Q: The target is the cytotoxic translational repressor of a toxin-antitoxin stability system from Neisseriaceae: MPKVFWTPKATKQLLKIDPKNRAAISNKAKSLSAFPDVEADIKKMAGMADTYRLRVGNYRLIFQWQKNQEPHIIEIQQVETRQSVYKN

The starting antibody Fv is: VH: EVQLVESGGGLVKPGGSLRLSCAASGFTFSDYWMHWVRQTPEKRLEWVATISKDGGSTYFPDSVKGRFTISRDNAKNSLYLQMNSLRAEDTAVYYCARRYYDPLLFSDGGMDVWGQGTTVTVSS VL: DIVMTQTPLSLSVTPGQPASISCKSSQRPKYKYMRNLLNWYLQKPGQSPQLLIYYLLLRFSGVPDRFSGSGSGTDFTLKISRVEAEDVGVYYCMQKLDNRYTFGGGTKVEIK

Structure prediction before any mutation:
């Protein structure tokens, strides 16, 4: 099963989010230990090697699946709100 | 109030044995991994043992492996360190410490609660 | 075995001035997540060590925001933006690798 971890950047981003949404995001991120066999809103990102996004409500996690080792690594690289920029 | 209280320190001759105890209170002891950490007279901190929450896994540095045994009694909220074949370099203040685990990051966060320490002196 | 080397061994700081403490690891862990398992502790005079920083950069509960951690690879830094009297003591870094824990040698911080 993949090892899931947070980059320092993603950790800082997570901690800026209110506690309720922070916990929801973290719980959904924990399910990535079953990736790719996860029933969630996940999409592969074009033009980026083995990079995916997971949507959790108004937030998205950008993660990379690193398959060149055992166990595989799921590196969570960013946590951001995707929709606030475009809702005006 | 979360507390850890060490006891059992004392003066012992090289080659001797000593058993340290750590009494835990104010938290659910059986939910936590526990450590022993010592501080030498030169004020260096040295990790000496770790035990899993159920006692099933233990870890030691090479410097004490085979001489020290860590154990716990979850019913008594107690952690123990059995020290055998003691050497002068084992002279230190011995702390018990609780592992902090960050559930948001699924990560070991180190040692968030420390006792006051108990002094072990190994001298001829 | 990992060796964690701290510099300086001691520093004397005028109150309100910044301080910076370096910690260097003798080994580069294979995976990035292993490198993030770095802590900073403060031992105030007559007290047990207390956790300040974990996961490279996270302040433990109750730690003032004048403390910050950073680093990459084998080089790590603790910064205190404005040193106060209660910050006096010995600071230790600690790295976890393969279920083993290694402390740095300590840095004594004093008020000038």
């Amino acid at each position: 099963m993949p090892k899931v971890f947070w980059t320092p950047k993603a950790t800082k981003q997570l901690l800026k989010i209110d506690p309720k949404n922070r916990a929801a995001i973290s719980n959904k991120a924990k399910s990535l230990s079953a990736f790719p066999d996860v029933e969630a809103d996940i999409k592969k990102m074009a033009g980026m090697a083995d990079t995916y996004r997971l949507r959790v409500g108004n937030y998205r996690l950008i993660f990379q699946w690193q398959k060149n080792q055992e166990p595989h690594i799921i590196e969570i690289q960013q946590v951001e709100t995707r929709q606030s920029v475009y809702k005006n | 109030e979360v507390q850890l209280v060490e006891s059992g320190g004392g003066l012992v001759k090289p080659g001797g044995s000593l058993r340290l105890s750590c009494a835990a209170s104010g938290f659910t002891f059986s939910d936590y991994w526990m450590h022993w950490v010592r501080q030498t007279p030169e004020k260096r901190l040295e990790w000496v043992a770790t035990i899993s929450k159920d006692g099933g896994s233990t870890y030691f540095p090479d410097s004490v492996k085979g001489r020290f045994t860590i154990s716990r009694d979850n019913a008594k909220n107690s952690l123990y360190l059995q020290m055998n074949s003691l050497r002068a370099e084992d002279t230190a203040v011995y702390y018990c410490a609780r592992r902090y685990y960050d559930p948001l990051l699924f990560s070991d966060g180190g040692m968030d609660v420390w006792g006051q320490g108990t002094t072990v002196t190994v001298s001829s | 075995d990992i060796v964690m080397t701290q510099t300086p061994l001691s520093l004397s700081v005028t109150p309100g001035q910044p301080a910076s403490i370096s910690c260097k690891s003798s080994q580069r862990p294979k995976y990035k997540y292993m490198r993030n398992l770095l802590n900073w502790y403060l031992q105030k005079p007559g007290q047990s060590p207390q956790l300040l920083i974990y996961y490279l950069l996270l302040r433990f509960s109750g730690v003032p925001d004048r403390f910050s951690g950073s680093g990459s690879g084998t080089d790590f830094t603790l910064k205190i933006s404005r040193v106060e009297a209660e910050d006096v003591g010995v600071y230790y870094c600690m790295q976890k690798l393969d279920n083993r824990y290694t402390f740095g040698g300590g840095t004594k911080v004093e008020i000038k």

A: All structures and binding outcomes here come from computed models of the complex, not from measurements.

Q: Numbering runs sequentially along each chain, with H: for heavy, L: for light and no prefix for the target. What happens with L:Tyr31 to Met, L:Tyr33 to Leu and L:Asn36 to Gln?

A: L:Tyr31 touches Gln69, L:Tyr33 lies against Lys3, Phe5 and Ile73, and L:Asn36 meets Pro8. The variant is predicted to bind far worse than the start, which remains the template. No reliable pose emerges, so lost aromatic packing is only a possible cause.

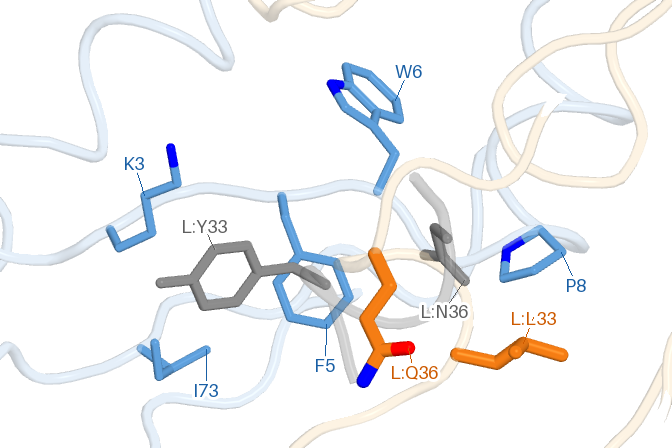
L:Tyr33 to Leu and L:Asn36 to Gln are overlaid on the earlier pose near Phe5 and Pro8, with old side chains gray, new ones orange and target residues blue. In every panel, a dashed line is a polar contact in that particular model; the text goes by what most predictions agree on, which may be fewer bonds.

Q: How about H:Leu104 to Pro, H:Phe106 to Tyr and L:Asn36 to Pro?

A: H:Leu104 touches Arg22 and makes backbone hydrogen bonds to Trp6 and Ser26. H:Phe106 contacts Trp6, Ala29 and Lys30, and L:Asn36 contacts Pro8. Predicted binding is far worse, with no dependable pose. The prolines may distort their loops.

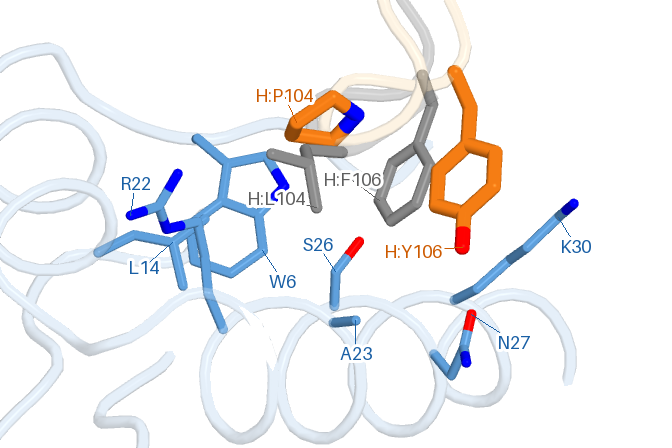
H:Phe106 to Tyr and H:Leu104 to Pro are overlaid on the earlier pose near Trp6 and Ser26.

Q: And H:Phe106 to Thr, L:Lys32 to Val and L:Asn36 to Val?

A: Besides those Trp6 and Pro8 contacts, this involves L:Lys32, which touches Phe5 and forms a salt bridge with Glu75. The design is predicted to bind far worse. Its placement is too uncertain to show why.

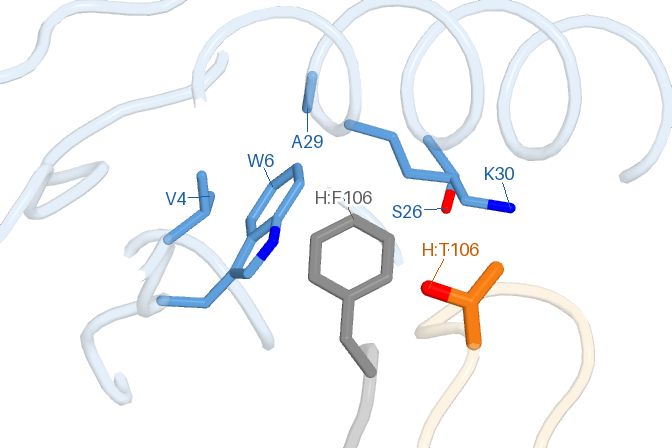
H:Phe106 to Thr is shown beside Trp6, Ala29 and Lys30.

Q: What about H:Phe106 to Met with L:Tyr31 to Phe?

A: The original rings rest against the Trp6 patch and Gln69, respectively. Modelled binding is again far worse. Without a trustworthy pose, neither change can be singled out.

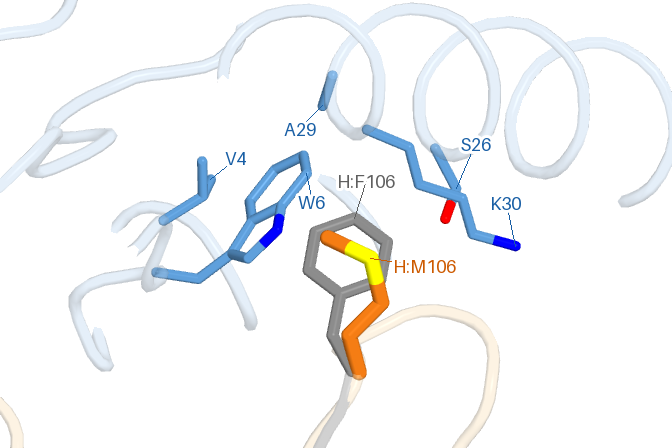
H:Phe106 to Met is shown beside Trp6 and Lys30.

Q: Round 5 changes H:Leu105 to Phe, L:Asn36 to Arg and L:Leu57 to Phe. What follows?

A: H:Leu105 touches Trp6 and Thr11, both light-chain residues touch Pro8, and L:Leu57 also reaches Lys12. This is predicted to bind worse. The pose is unresolved, though three larger side chains could crowd the interface.

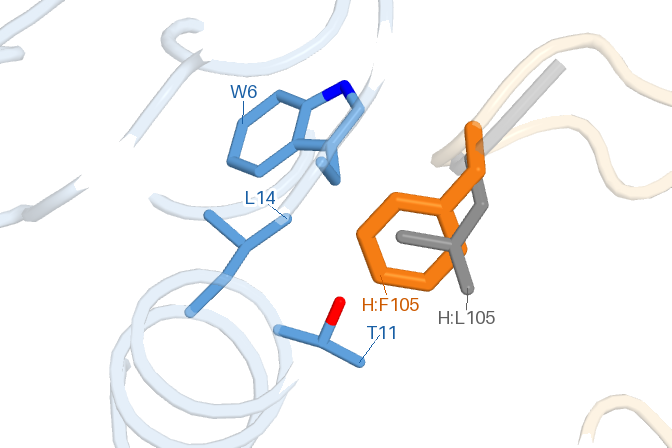
H:Leu105 to Phe appears near Trp6, Thr11 and Leu14.

Q: What of L:Lys32 to Glu and L:Lys96 to Glu?

A: L:Lys32 has its Phe5 contact and Glu75 salt bridge, while L:Lys96 has no steady partner. The pair is predicted to bind far better and becomes the template. L:Glu32 lies against Thr7 and makes a backbone hydrogen bond to Glu75. H:Leu104 gains packing with Leu14 and Ser26 but loses its Trp6 bond. Resettled loops or reduced positive charge may outweigh the lost salt bridge, but neither change is isolated.

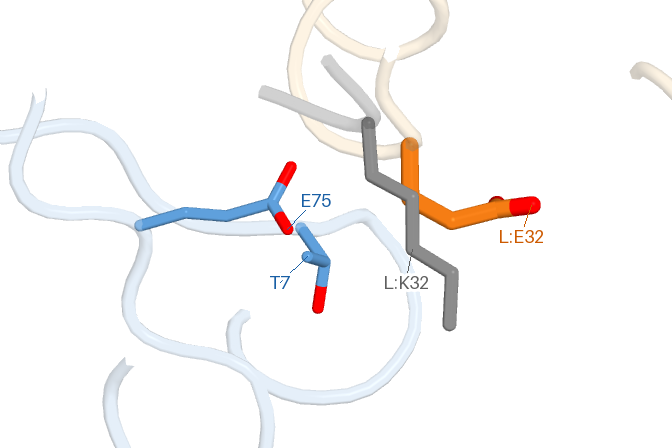
L:Lys32 to Glu appears near Thr7 and Glu75, with the old binder overlaid on the new pose.

Q: Next, H:Leu104 to Trp, L:Glu32 to Asn and L:Tyr33 to Leu?

A: H:Leu104 sits among Leu14, Arg22 and Ser26, L:Glu32 meets Thr7 and Glu75, and L:Tyr33 covers Phe5, Ile73 and Glu75. The prediction is far worse binding. The tryptophan reaches Ala23 but misses Leu14, and both light-chain positions lose their backbone bonds to Glu75, plausibly loosening the hold on that strand.

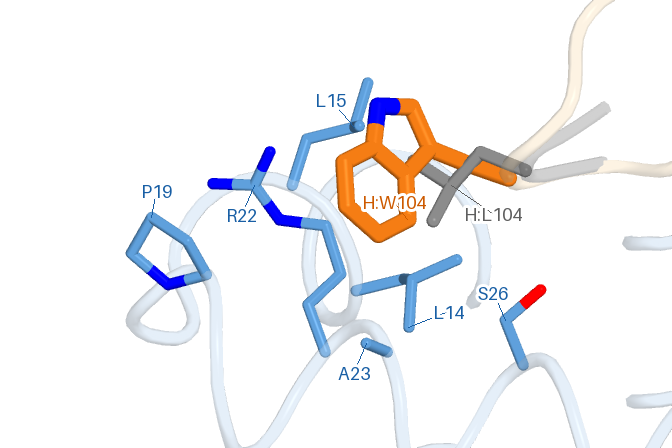
H:Leu104 to Trp is drawn with Leu14, Arg22 and Ala23.

Q: And L:Arg35 to Ile with L:Asp98 to Asn?

A: L:Arg35 only grazes Pro8, and L:Asp98 has no lasting contact. This design is predicted to bind better, so both changes enter the template. L:Ile35 settles against Pro8, and L:Tyr33 gains a hydrogen bond to Gln69. A nonpolar side chain probably suits the proline ring, although L:Asn98 could contribute indirectly.

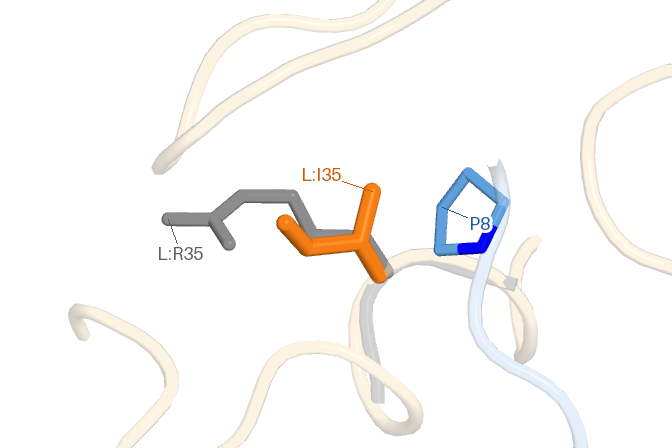
L:Arg35 to Ile is shown beside Pro8.

Q: What comes of H:Leu104 to Trp, L:Lys30 to Gln and L:Asn36 to Val?

A: H:Leu104 contacts Leu14, Arg22 and Ser26, and L:Lys30 brushes Asn68. L:Asn36, against Pro8, now hydrogen-bonds to Thr11 and the backbone of Trp6 and Thr7. Binding is expected to be far worse. No pose is reliable, but valine's side chain cannot make those bonds, and tryptophan may be too bulky.

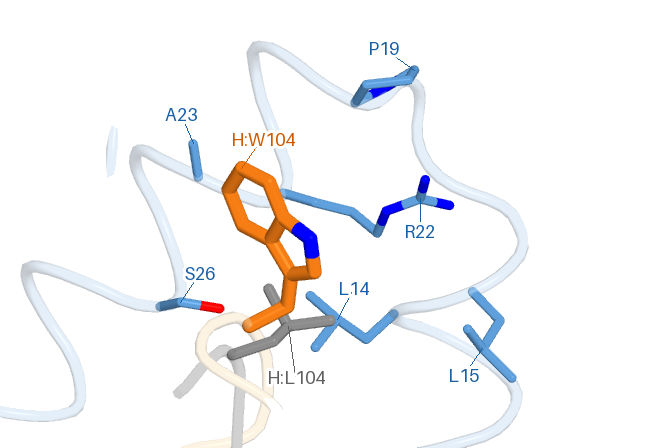
H:Leu104 to Trp appears among Leu14, Arg22 and Ser26.

Q: Round 10 changes H:Ser107 to Thr and L:Asn36 to Ile. How does it fare?

A: H:Ser107 has no steady contact, while L:Asn36 holds Trp6, Thr7 and Thr11. The variant is predicted to bind worse. L:Ile36 touches Phe5 and Pro8 without hydrogen bonding, the likely cost, since H:Thr107 stays unengaged.

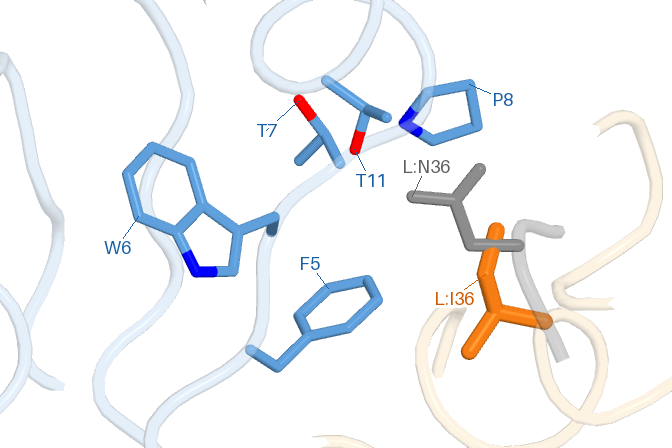
L:Asn36 to Ile is drawn with Phe5, Pro8 and Thr11.

Q: What about H:Phe106 to Gly, H:Ser107 to Val and L:Met34 to Gln?

A: H:Phe106 contacts Val4, Trp6, Ser26, Ala29 and Lys30, H:Ser107 has no partner, and L:Met34 skims Gln69. Predicted binding is better, and all three join the template. H:Gly106 and H:Val107 only graze the target, and L:Gln34 has no steady contact, but H:Pro103 gains a backbone bond to Lys30. Glycine may let the loop relax, though the contacts do not fully explain the gain.

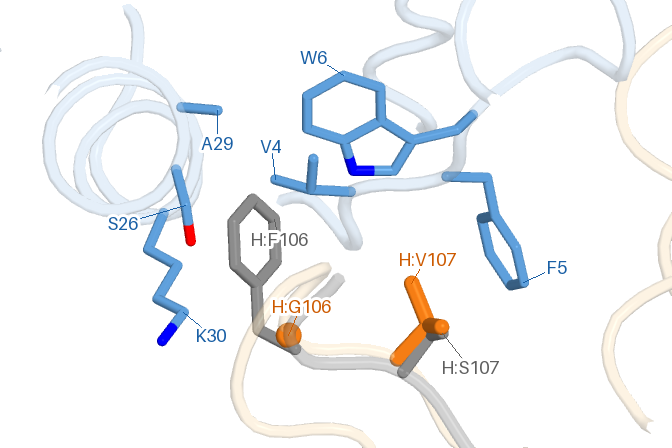
H:Phe106 to Gly and H:Ser107 to Val appear near Val4, Trp6 and Lys30.

Q: And H:Gly106 to Phe, L:Glu32 to Gly and L:Asn36 to Val?

A: H:Gly106 brushes Val4 and Lys30, L:Glu32 meets Thr7 and Glu75, and L:Asn36 bonds to Trp6, Thr7 and Thr11. This is predicted to bind about as well, and the template stays. The pose shifts: H:Phe106 recovers its packing, L:Gly32 makes a backbone bond to Gln69, L:Gln34 bonds to Glu75, and L:Val36 disengages. Gains and losses may cancel.

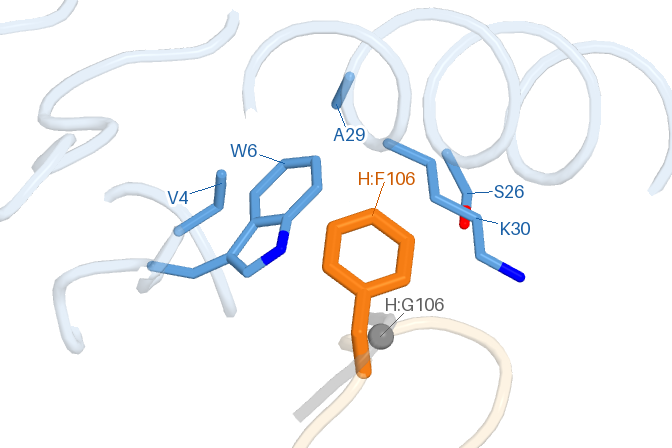
H:Gly106 to Phe is shown with Val4, Trp6 and Lys30.

Q: How do H:Leu105 to Tyr, L:Tyr33 to Ser and L:Tyr55 to Arg fare?

A: H:Leu105 and L:Tyr55 both touch and hydrogen-bond to Trp6, while L:Tyr33 spans Phe5, Gln69, Ile73 and Glu75. The models predict far worse binding and offer no dependable pose. Disturbing both patches at once may be responsible.

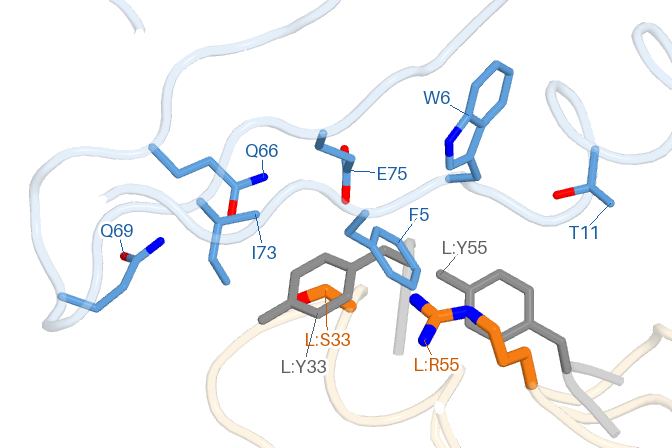
L:Tyr33 to Ser and L:Tyr55 to Arg appear near Phe5, Trp6 and Ile73.

Q: Then H:Leu105 to Phe, L:Glu32 to Lys and L:Asn98 to Asp?

A: H:Leu105 holds Trp6, L:Glu32 meets Thr7 and Glu75, and L:Asn98 lacks a steady partner. The combination is predicted to bind worse. H:Phe105 adds Thr11, Leu14 and Leu15 contacts, and L:Lys32 regains its salt bridge. However, that position's backbone bond to Glu75 disappears, as do its neighbors' bonds to Asn68 and Gln69, which may matter more.

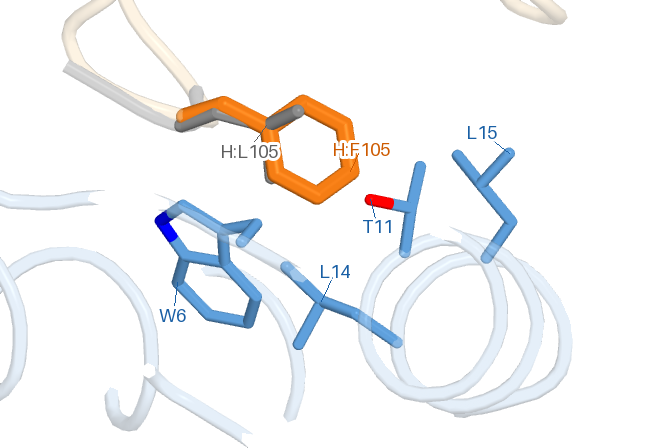
H:Leu105 to Phe is drawn with Trp6, Leu14 and Leu15.

Q: What happens with H:Val107 to Tyr and L:Asn36 to Thr?

A: H:Val107 grazes Val4 and Trp6, and L:Asn36 bonds to Trp6, Thr7 and Thr11. Computed binding is worse. H:Tyr107 finds no steady contact, and L:Thr36 touches Thr7 and Pro8 but seems too short to keep the hydrogen bonds.

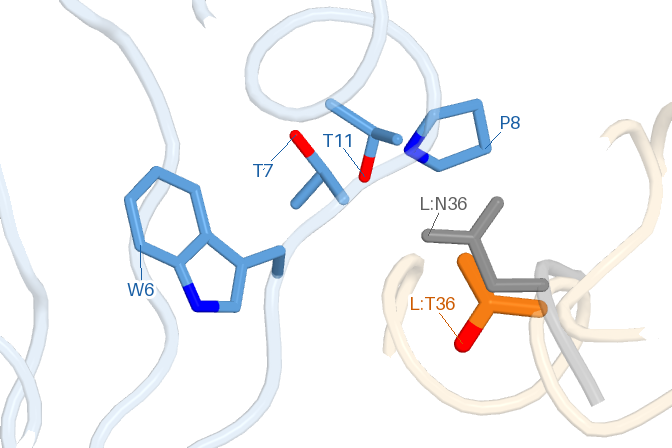
L:Asn36 to Thr is shown beside Thr7 and Pro8.

Q: And H:Val107 to Ile with L:Asn36 to Val?

A: The same light contacts and hydrogen bonds are at stake. This pair is predicted to bind far worse. The pose is uncertain, but losing the amide without compensating contacts is a plausible cause.

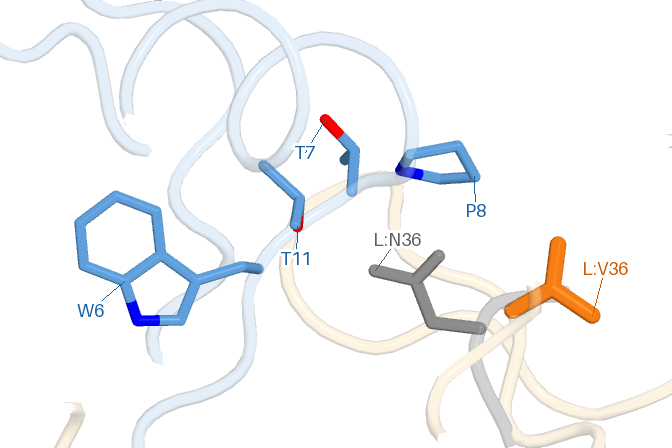
L:Asn36 to Val is overlaid on the earlier pose near Trp6, Thr7 and Thr11.

Q: What of H:Pro103 to Gln and L:Tyr33 to Arg?

A: H:Pro103 makes a backbone bond to Lys30, and L:Tyr33 spans Phe5, Gln69, Ile73 and Glu75. The prediction is worse binding. Both replacements keep those contacts, and L:Arg33 adds a Gln66 hydrogen bond and a Glu75 salt bridge. The cost may lie with H:Leu104 and H:Leu105, which lose their backbone bonds to Ser26 and Trp6.

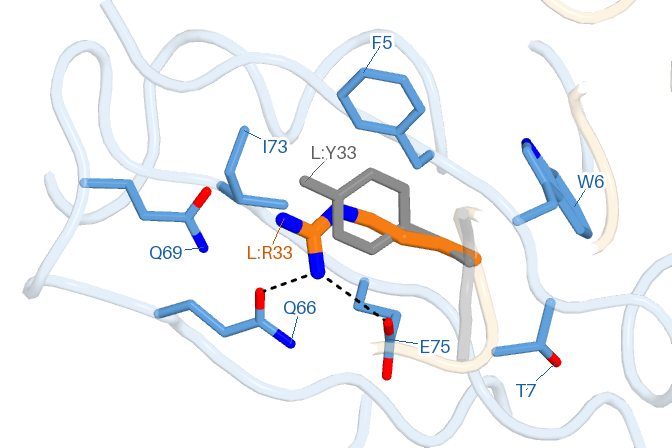
L:Tyr33 to Arg appears with Phe5, Gln66 and Glu75.

Q: And H:Leu105 to Ile with L:Leu58 to Arg?

A: H:Leu105 holds Trp6, and L:Leu58 rests against Thr11 and Leu15. The variant is predicted to bind far worse. H:Ile105 leaves Trp6 for Leu14 and Arg22, L:Arg58 keeps only Leu15, and H:Pro103 loses its Lys30 bond. Branching near the backbone may displace the heavy loop, and a charge may suit Leu15 poorly.

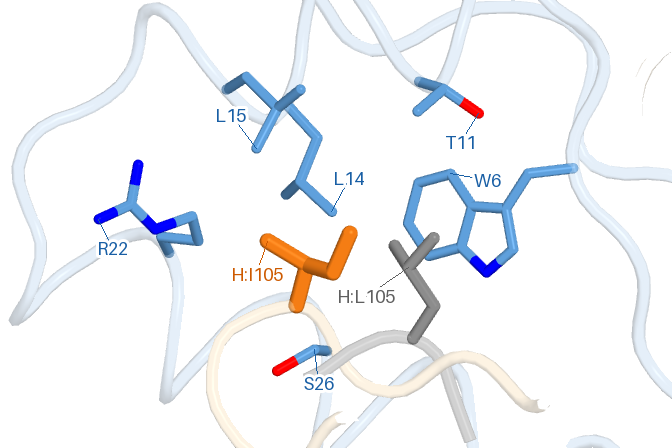
H:Leu105 to Ile is drawn with Trp6, Leu14 and Arg22.

Q: Which design is best overall?

A: The round 11 template, which is predicted to bind far better than the start. It carries H:Gly106, H:Val107, L:Glu32, L:Gln34, L:Ile35, L:Glu96 and L:Asn98: VH: EVQLVESGGGLVKPGGSLRLSCAASGFTFSDYWMHWVRQTPEKRLEWVATISKDGGSTYFPDSVKGRFTISRDNAKNSLYLQMNSLRAEDTAVYYCARRYYDPLLGVDGGMDVWGQGTTVTVSS VL: DIVMTQTPLSLSVTPGQPASISCKSSQRPKYEYQINLLNWYLQKPGQSPQLLIYYLLLRFSGVPDRFSGSGSGTDFTLKISRVEAEDVGVYYCMQELNNRYTFGGGTKVEIK

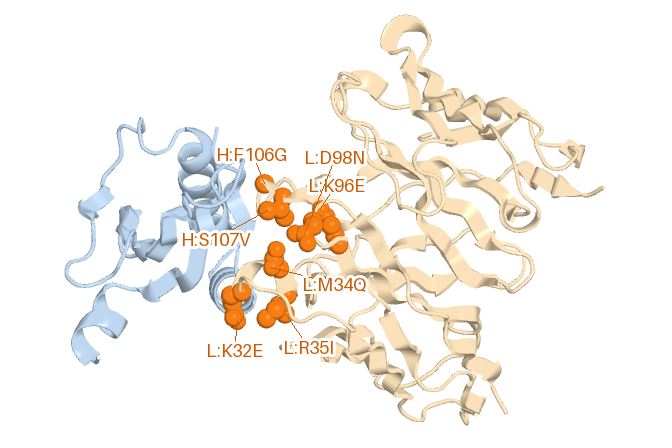
The final complex has the target pale blue, the binder pale orange and side chains that differ from the start as orange spheres.

Q: What does this target want from a binder?

A: The predictions favor hydrogen bonds involving backbone atoms, surrounded by moderate nonpolar packing. In the light chain, that means L:Asn36 bonding to Trp6, Thr7 and Thr11, L:Tyr33 over Phe5 and Ile73, L:Tyr55 at Trp6, L:Ile35 at Pro8 and L:Leu58 at Leu15. Designs with L:Glu32 are favored over those with lysine there. In the heavy chain, H:Leu104 and H:Leu105 hold Ser26 and Trp6, while H:Gly106 can replace a ring in suitable company.

Every round combines changes, so individual preferences remain inferences. Still, the predictions generally disfavor replacing those two leucines, removing the L:Asn36 amide without compensation, or gaining a Glu75 salt bridge at the expense of backbone bonds.